Mutating a minibinder against a DUF4142 domain-containing protein

A proline set within a helix is the most distinctive residue of this site on the target, a DUF4142 domain-containing protein from Sphingomonadaceae. Its ring offers a small nonpolar surface, and a glycine one turn earlier leaves open space beside it. The structures and binding effects described here were all predicted by computation, and none was measured.

Target sequence: MISTSARLLCLLSFGLAGSAFAQSPSNPPPPTPASTGAAMPYLQIAGESDVYEVTSSQIAVQRSQNPRVRAFASMLIDHHTKTTNVTLTQAKAAGLVPPPAVLGQGTRAQIDQLYAASPADFDRIYIAQQIPAHEQALAVQTAYAQTGDKAPLRTAATGAIPIIKQHLEHARSLKSGL

Starting binder, 72 residues: GVKEFFEYMIKRLKQAEEEKKKDPDFAKSVKEALFELLKLFLSLYPPEELDIEEIEKGVEEIMKIFEKIFKR

This is the structural model for those sequences.
Amino acid sequence: MISTSARLLCLLSFGLAGSAFAQSPSNPPPPTPASTGAAMPYLQIAGESDVYEVTSSQIAVQRSQNPRVRAFASMLIDHHTKTTNVTLTQAKAAGLVPPPAVLGQGTRAQIDQLYAASPADFDRIYIAQQIPAHEQALAVQTAYAQTGDKAPLRTAATGAIPIIKQHLEHARSLKSGL
Amino acid sequence: GVKEFFEYMIKRLKQAEEEKKKDPDFAKSVKEALFELLKLFLSLYPPEELDIEEIEKGVEEIMKIFEKIFKR
């Protein structure tokens, strides 16, 4: 099932998907500061992260039997769609055409894991993916906010930081209740 | 919380001052982004948990700094 942000996914589901990553679904390595200082790599990394968050959370809305997990997933769909729109607007203000936002090999494996999960294991697997994904997103946004080369994108990155922190706290709280 | 969000935004505005970008299109873009991000951040909280006076003070401070940097 494809949401508004997934129309970007449909347009972008081929080709240059995935940076080189030998990541397991649960613990991808953090990006380096060099990869986050330039706008186009930042847009690619942030775009993949947002597509993963929306896609995984759409699955959770449909598959989770826990109302608190479904509410968290709905919030993530809404928030990551909106932060994507802010980032795209600021990329345009910086004179850039954003690269296609696509899942990579690691994020696709995480999506496959969510489809394969039993109903009893789904919430645990979903929340276990969300925590390191948000830790990585926080690192990427923090680095770009400090050293990024395009002023409008530094604004988007700076504002995303406290939002991601709240998502991460929420995910950790949900984990302790599972 | 809300105070931390405003601290991040104030830091961004100070960086913008150092960048000395004063054209109207840049100023409009920064203002639009800040406003959208504020609305999104506040949506994390039920309305009864929000301290309206704190939010009003934060917005006022941001707008004052913004006007000093971009309209002068």
């Amino acid at each position: 099932m494809i949401s508004t942000s997934a129309r970007l996914l449909c347009l972008l589901s081929f080709g240059l998907a995935g940076s080189a990553f030998a990541q397991s679904p649960s613990n991808p390595p953090p990006p380096t500061p060099a990869s986050t200082g330039a706008a186009m790599p930042y847009l690619q990394i942030a775009g993949e992260s947002d597509v993963y968050e929306v896609t995984s959370s759409q699955i959770a809305v449909q598959r989770s039997q826990n109302p608190r997990v479904r509410a968290f997933a709905s919030m993530l769909i809404d928030h990551h769609t909106k932060t994507t729109n802010v980032t795209l607007t600021q990329a345009k203000a910086a004179g850039l055409v954003p690269p296609p936002a696509v899942l990579g090999q690691g994020t696709r494996a995480q999506i496959d894991q969510l489809y394969a999960a039993s109903p009893a294991d789904f919430d645990r697997i979903y929340i276990a993916q969300q925590i390191p994904a948000h830790e990585q997103a926080l690192a990427v946004q923090t680095a770009y906010a400090q050293t990024g080369d395009k002023a409008p994108l530094r604004t988007a990155a700076t504002g995303a930081i406290p939002i991601i922190k709240q998502h991460l706290e929420h995910a950790r709280s949900l984990k302790s209740g599972l | 919380g809300v105070k931390e969000f405003f601290e991040y935004m104030i830091k961004r505005l100070k960086q913008a001052e150092e960048e000395k970008k004063k054209d109207p299109d840049f100023a409009k873009s920064v203002k639009e982004a800040l406003f959208e991000l504020l609305k999104l951040f506040l949506s994390l909280y039920p309305p009864e948990e929000l301290d309206i006076e704190e939010i009003e003070k934060g917005v006022e401070e941001i707008m004052k700094i913004f006007e000093k940097i971009f309209k002068r």

Two binder helices faced the target. The first ran along target residues Ala151 to Lys165, a stretch that includes the proline, Pro162, and the glycine, Gly159. The second met the same stretch and reached across to target His79, Lys82, Val86 and Gln90. Each mutant was made from, and compared with, the best design so far, called the reference.

With F41E on the binder, predicted affinity roughly matched the reference. Phe41, on the binder's second helix, had rested against target Pro162 and Ile163, whereas glutamate only grazed them. The aromatic contact therefore seemed dispensable, but with no clear gain the mutation was not kept.

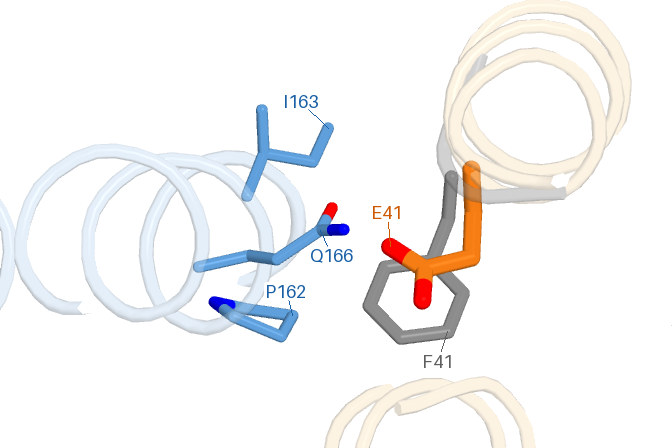
F41E near target Pro162, Ile163 and Gln166, with the old side chain gray, the new one orange and target residues blue. These views use one predicted model apiece and draw its polar contacts as dashes; only those that persist from model to model count as bonds in the text.

The affinity prediction for K20L was a steep decline from the reference. Binder Lys20, on the first helix, had made no consistent contact with the target, yet the leucine mutant could not be placed reliably. The contacts did not explain this result.

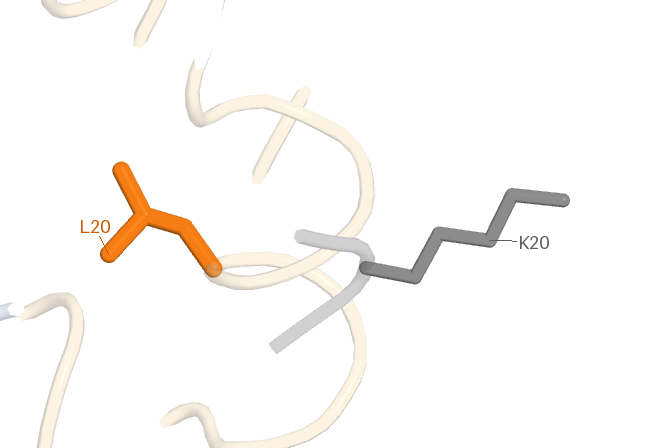
K20L laid onto the earlier design's pose, with no target residue close enough to be drawn.

Under F5I+L44R, modelled affinity for the target went down sharply. Binder Phe5 had lain against target Pro162, and binder Leu44 against target His79 and Gln166. The mutant had no dependable bound arrangement. Losing the aromatic ring or putting a charge in place of leucine could each have been responsible.

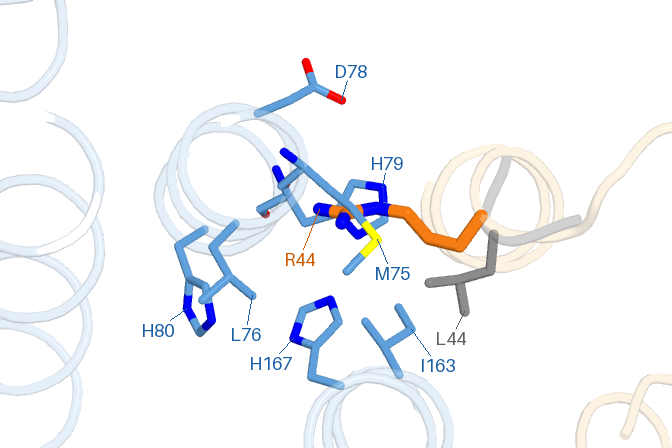
L44R laid onto the earlier design's pose, near target Met75, His79, Ile163 and His167.

For A33M+L44S, computed binding was lower. Binder Ala33 had sat against target Gln90, where methionine would need more room, while serine at binder position 44 offered less surface to target His79 and Gln166. The mutant's placement was uncertain, so neither crowding nor lost packing could be singled out.

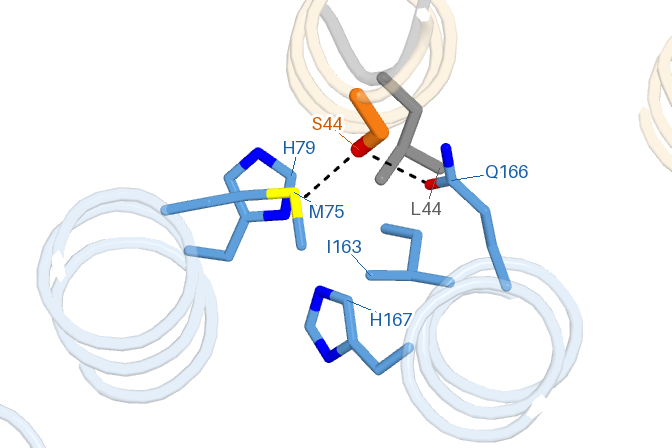
L44S among target Met75, His79, Ile163, Gln166 and His167.

By the model's reckoning, L34V was a stronger binder than the reference. Both leucine and valine at this second-helix position only brushed target Thr155, so the contacts gave no reason for the gain. L34V was carried forward as the new reference.

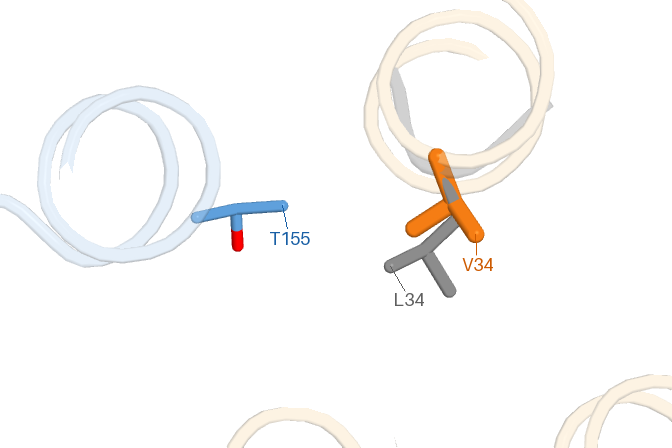
L34V beside target Thr155.

With F5V on the binder, predicted affinity fell far below the reference. Binder Phe5 had covered target Pro162, and the valine mutant found no reliable position. Here the change at position 5 stood alone. Aromatic faces stack well on proline rings, and a short, branched valine probably could not supply that surface.

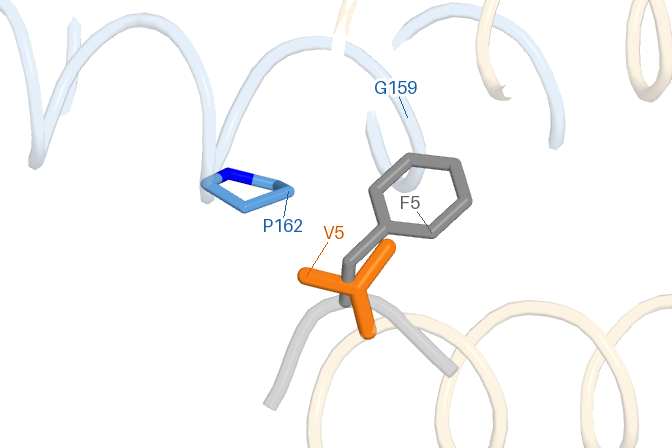
F5V beside target Gly159 and Pro162.

The affinity prediction for Y8G+F41E was an improvement over the reference. Binder Tyr8 had lain across target Thr158, Ile161 and Pro162 and hydrogen-bonded to Lys165. Glycine merely skimmed Thr158, while binder Glu41 held on to Pro162 but not Ile163. Neighbouring contacts changed too: binder Phe5 reached target Gly159, binder Glu4 settled against target Lys165, binder Met9 moved from target Thr158 to Thr155, and binder Arg12 left the target's Ala151 backbone and like-charged Arg154.

Removing the bulky tyrosine may have let the first helix seat better. F41E had been neutral alone, but in an earlier background, so the gain belonged to the pair. Both mutations were kept.

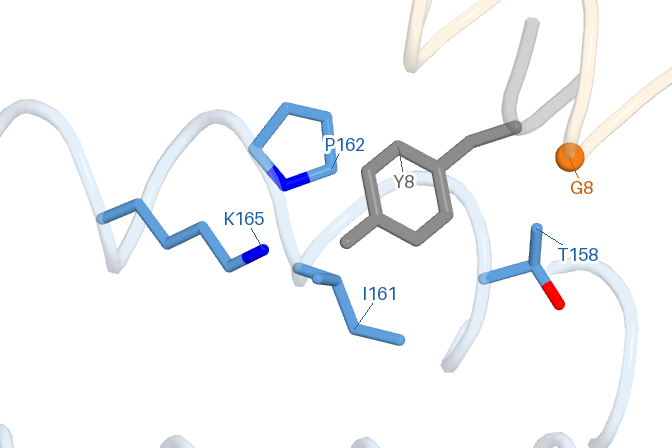
Y8G facing target Thr158, Ile161, Pro162 and Lys165.

Under R12I, expected affinity held about steady. Binder Arg12 had hydrogen-bonded to the backbone of target Ala145 and leaned on Thr158. Isoleucine gave up the bond but lay against target Arg154 and Thr158, perhaps an even trade of polar for nonpolar contact. The reference kept its arginine.

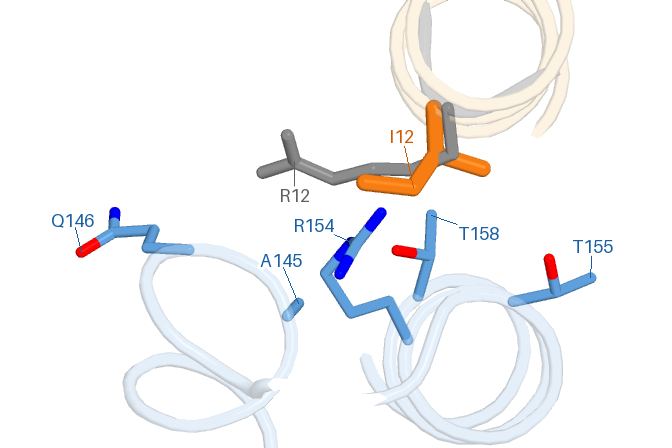
R12I near target Ala145, Arg154, Thr155 and Thr158.

For R12Y, predicted binding was lower. Tyrosine exchanged the arginine's contacts for hydrogen bonds to target Thr155 and the Ala151 backbone, plus packing against Arg154 and Thr155. Binder Met9 shifted from target Thr155 to Thr158. The rigid ring may have displaced its neighbour, though the contacts did not clearly explain the loss. New hydrogen bonds need not pay, since each replaces bonds to water.

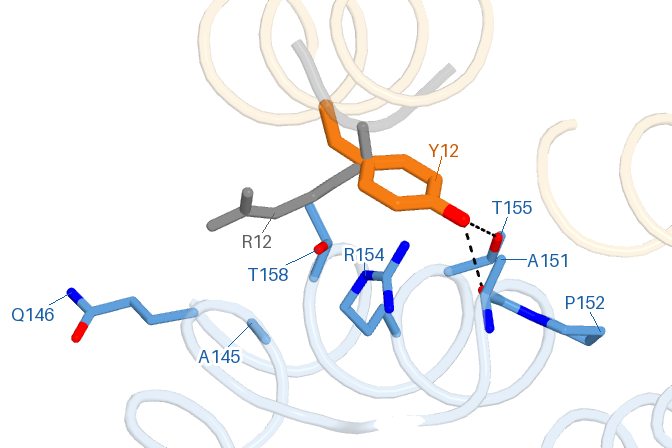
R12Y near target Ala145, Ala151, Arg154, Thr155 and Thr158.

The model rated F5Q a much weaker binder than the reference. Glutamine still met target Pro162 but no longer Gly159, and the binder shifted on the target. Binder Glu4 lost its salt bridge and packing with target Lys165, and binder Met9 lost target Thr155. A flexible polar side chain apparently could not hold the first helix as the ring had.

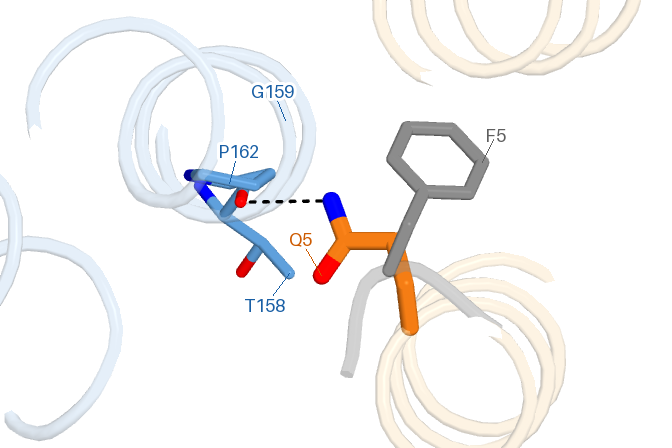
F5Q beside target Thr158, Gly159 and Pro162.

With G1I+L40T on the binder, computed affinity decreased greatly. Isoleucine at the binder's N-terminus gained contact with target Gln166, where glycine had only grazed Pro162. Binder Leu40 had spanned target His79, Lys82 and Ile163, but threonine reached only Val86. Losing that nonpolar bridge was a plausible cause, although the two mutations were not separated.

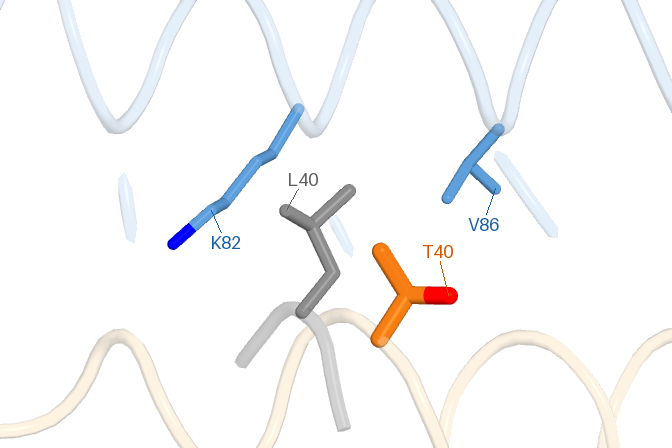
L40T near target Lys82 and Val86, with the old binder laid onto the new pose.

The affinity prediction for F5V, now in the reference carrying Gly8 and Glu41, was a large decline. Valine made no lasting contact where phenylalanine had covered target Gly159 and Pro162. As with glutamine, binder Glu4 let go of target Lys165 and binder Met9 of target Thr155, suggesting again that the ring supported its neighbours.

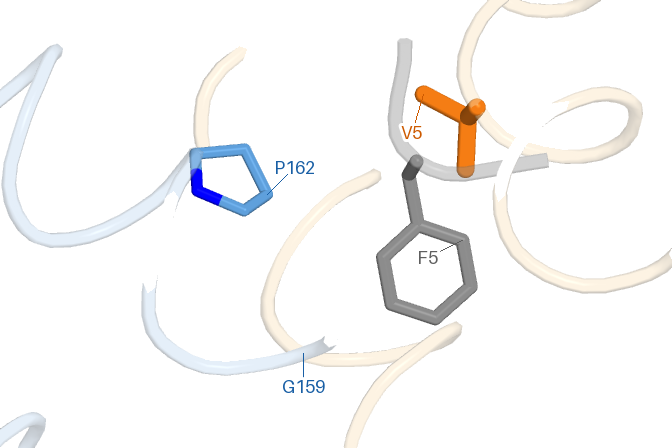
F5V facing target Gly159 and Pro162.

Under A16D, modelled affinity went up. Binder Ala16, on the first helix, had scarcely reached target Ala151. Aspartate rested against it and formed a salt bridge with target Arg154. Binder Arg12 also moved against Arg154, and binder Met9 added target Thr158. The new negative charge probably suited the target arginine and may have eased the repulsion between the two arginines. A16D joined the reference.

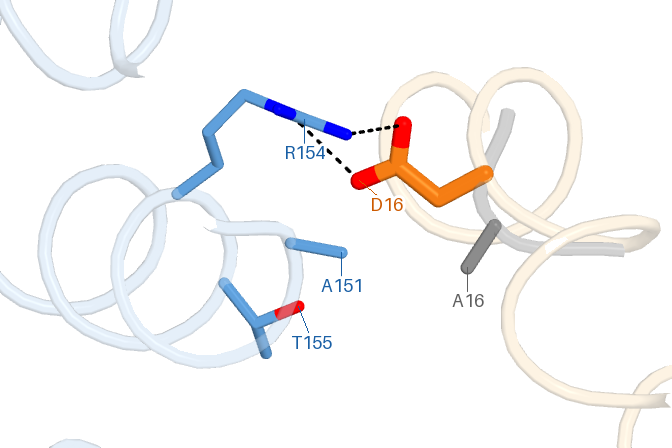
A16D near target Ala151, Arg154 and Thr155.

For E4L+L37F, expected binding was far lower, and no trustworthy bound arrangement emerged. Leucine could not reproduce the salt bridge from binder Glu4 to target Lys165. Binder Leu37 had fitted against target Val86 and Gly159, where phenylalanine may have been too bulky. Either change, or both, could have caused the drop.

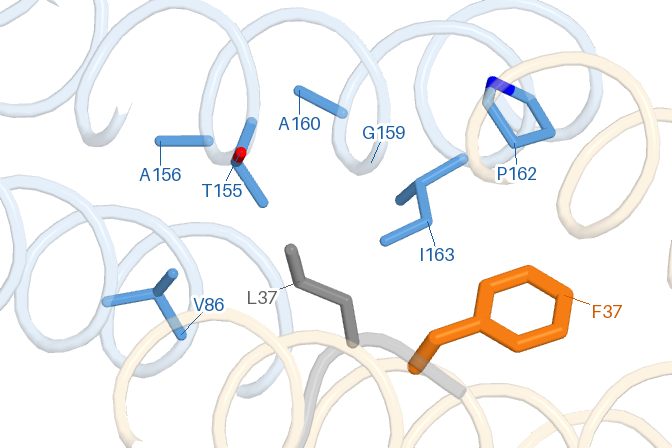
L37F among target Val86, Ala156, Gly159 and Ile163.

By the model's reckoning, K20L+F26D bound more strongly than the reference. Binder Phe26, on the second helix, had contacted target Ala93 and Pro152, and aspartate kept only Pro152. Binder Lys20 had brushed target Ala151 and Thr155, and leucine brushed only Ala151. Binder Ser43 also lost its hydrogen bond to target His79.

These thinner contacts did not explain the gain. K20L alone had fared very badly in the starting design, so its effect apparently depended on its partner or on the intervening mutations. Both changes were carried forward.

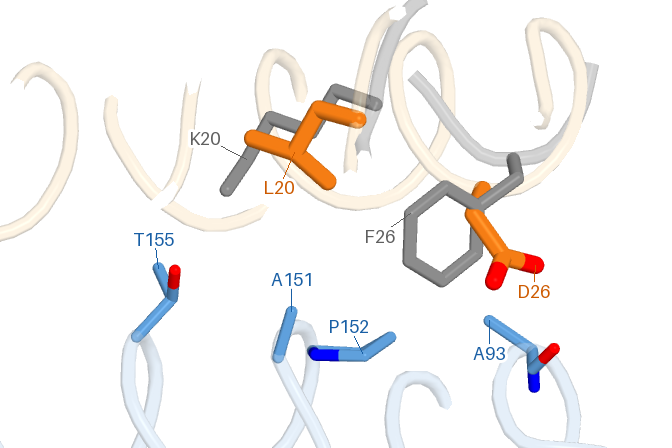
K20L+F26D near target Ala93, Ala151, Pro152 and Thr155.

With A33S on the binder, predicted affinity was about level with the reference. Serine preserved the alanine's contact with target Gln90 and added a hydrogen bond to it, which perhaps only repaid the cost of taking the hydroxyl out of water. The reference kept Ala33.

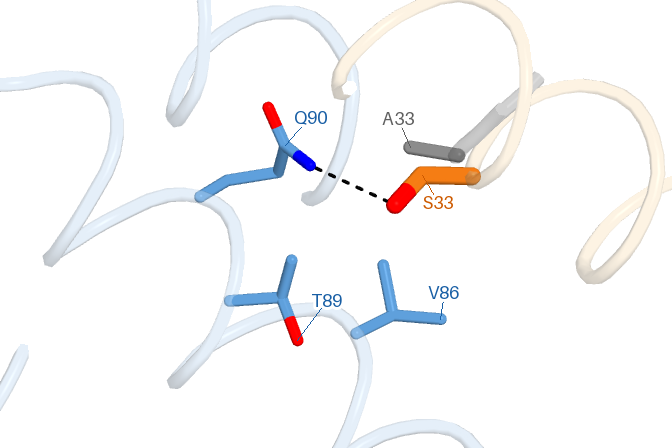
A33S beside target Val86, Thr89 and Gln90.

The affinity prediction for S43A showed no real departure from the reference. By this stage binder Ser43 only skimmed target His79, and alanine had no consistent contact, so there was probably little to lose. Serine stayed.

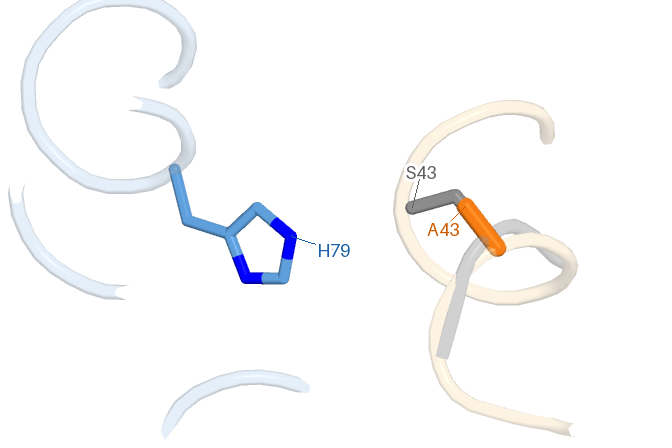
S43A beside target His79.

Under D26I+A33G, computed affinity held roughly steady. Isoleucine met target Pro152 as aspartate had. Glycine only grazed target Val86 and Gln90, loosening the alanine's contact, while binder Leu37 gained target Ala156. Both positions may have been tolerant, or opposing effects may have cancelled. Neither mutation was kept.

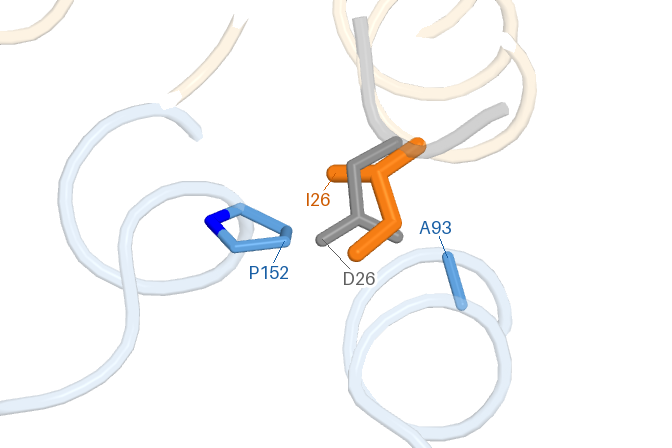
D26I near target Ala93 and Pro152.

The best design overall carried Y8G+A16D+K20L+F26D+L34V+F41E. It was predicted to bind far better than the starting design, and its interface was modelled with confidence.

Final binder: GVKEFFEGMIKRLKQDEEELKKDPDDAKSVKEAVFELLKLELSLYPPEELDIEEIEKGVEEIMKIFEKIFKR

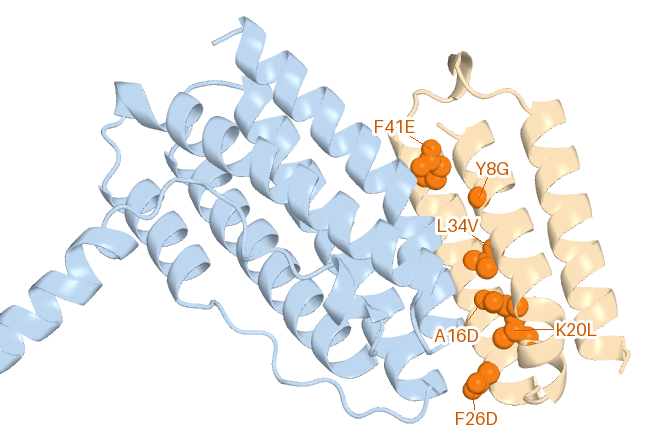
The whole final complex, with the target pale blue, the binder pale orange and side chains that differ from the start as orange spheres.

Above all, the predictions favored phenylalanine at binder position 5, over target Gly159 and Pro162, where valine and glutamine both cost heavily. They also favored acidic side chains facing the target's basic ones: binder Asp16 and Glu19 at target Arg154, and binder Glu4 at target Lys165, though only Asp16 was tested alone. On the binder's second helix, Leu37, Leu40 and Leu44 covered the target surface around His79, Val86, Gly159 and Ile163. Mutants that put an aromatic, polar or charged residue in their place all ranked lower, but each carried a second mutation, so the case for leucine was less direct.

Elsewhere, the predictions did not simply reward more contact. They favored binder Gly8 together with Glu41, Leu20 together with Asp26, and valine at position 34. They accepted arginine or isoleucine at binder position 12, and alanine or serine at 33 and 43. They argued against tyrosine at 12, against assuming that Leu20 would help by itself, and most firmly against giving up the aromatic ring on the target's proline.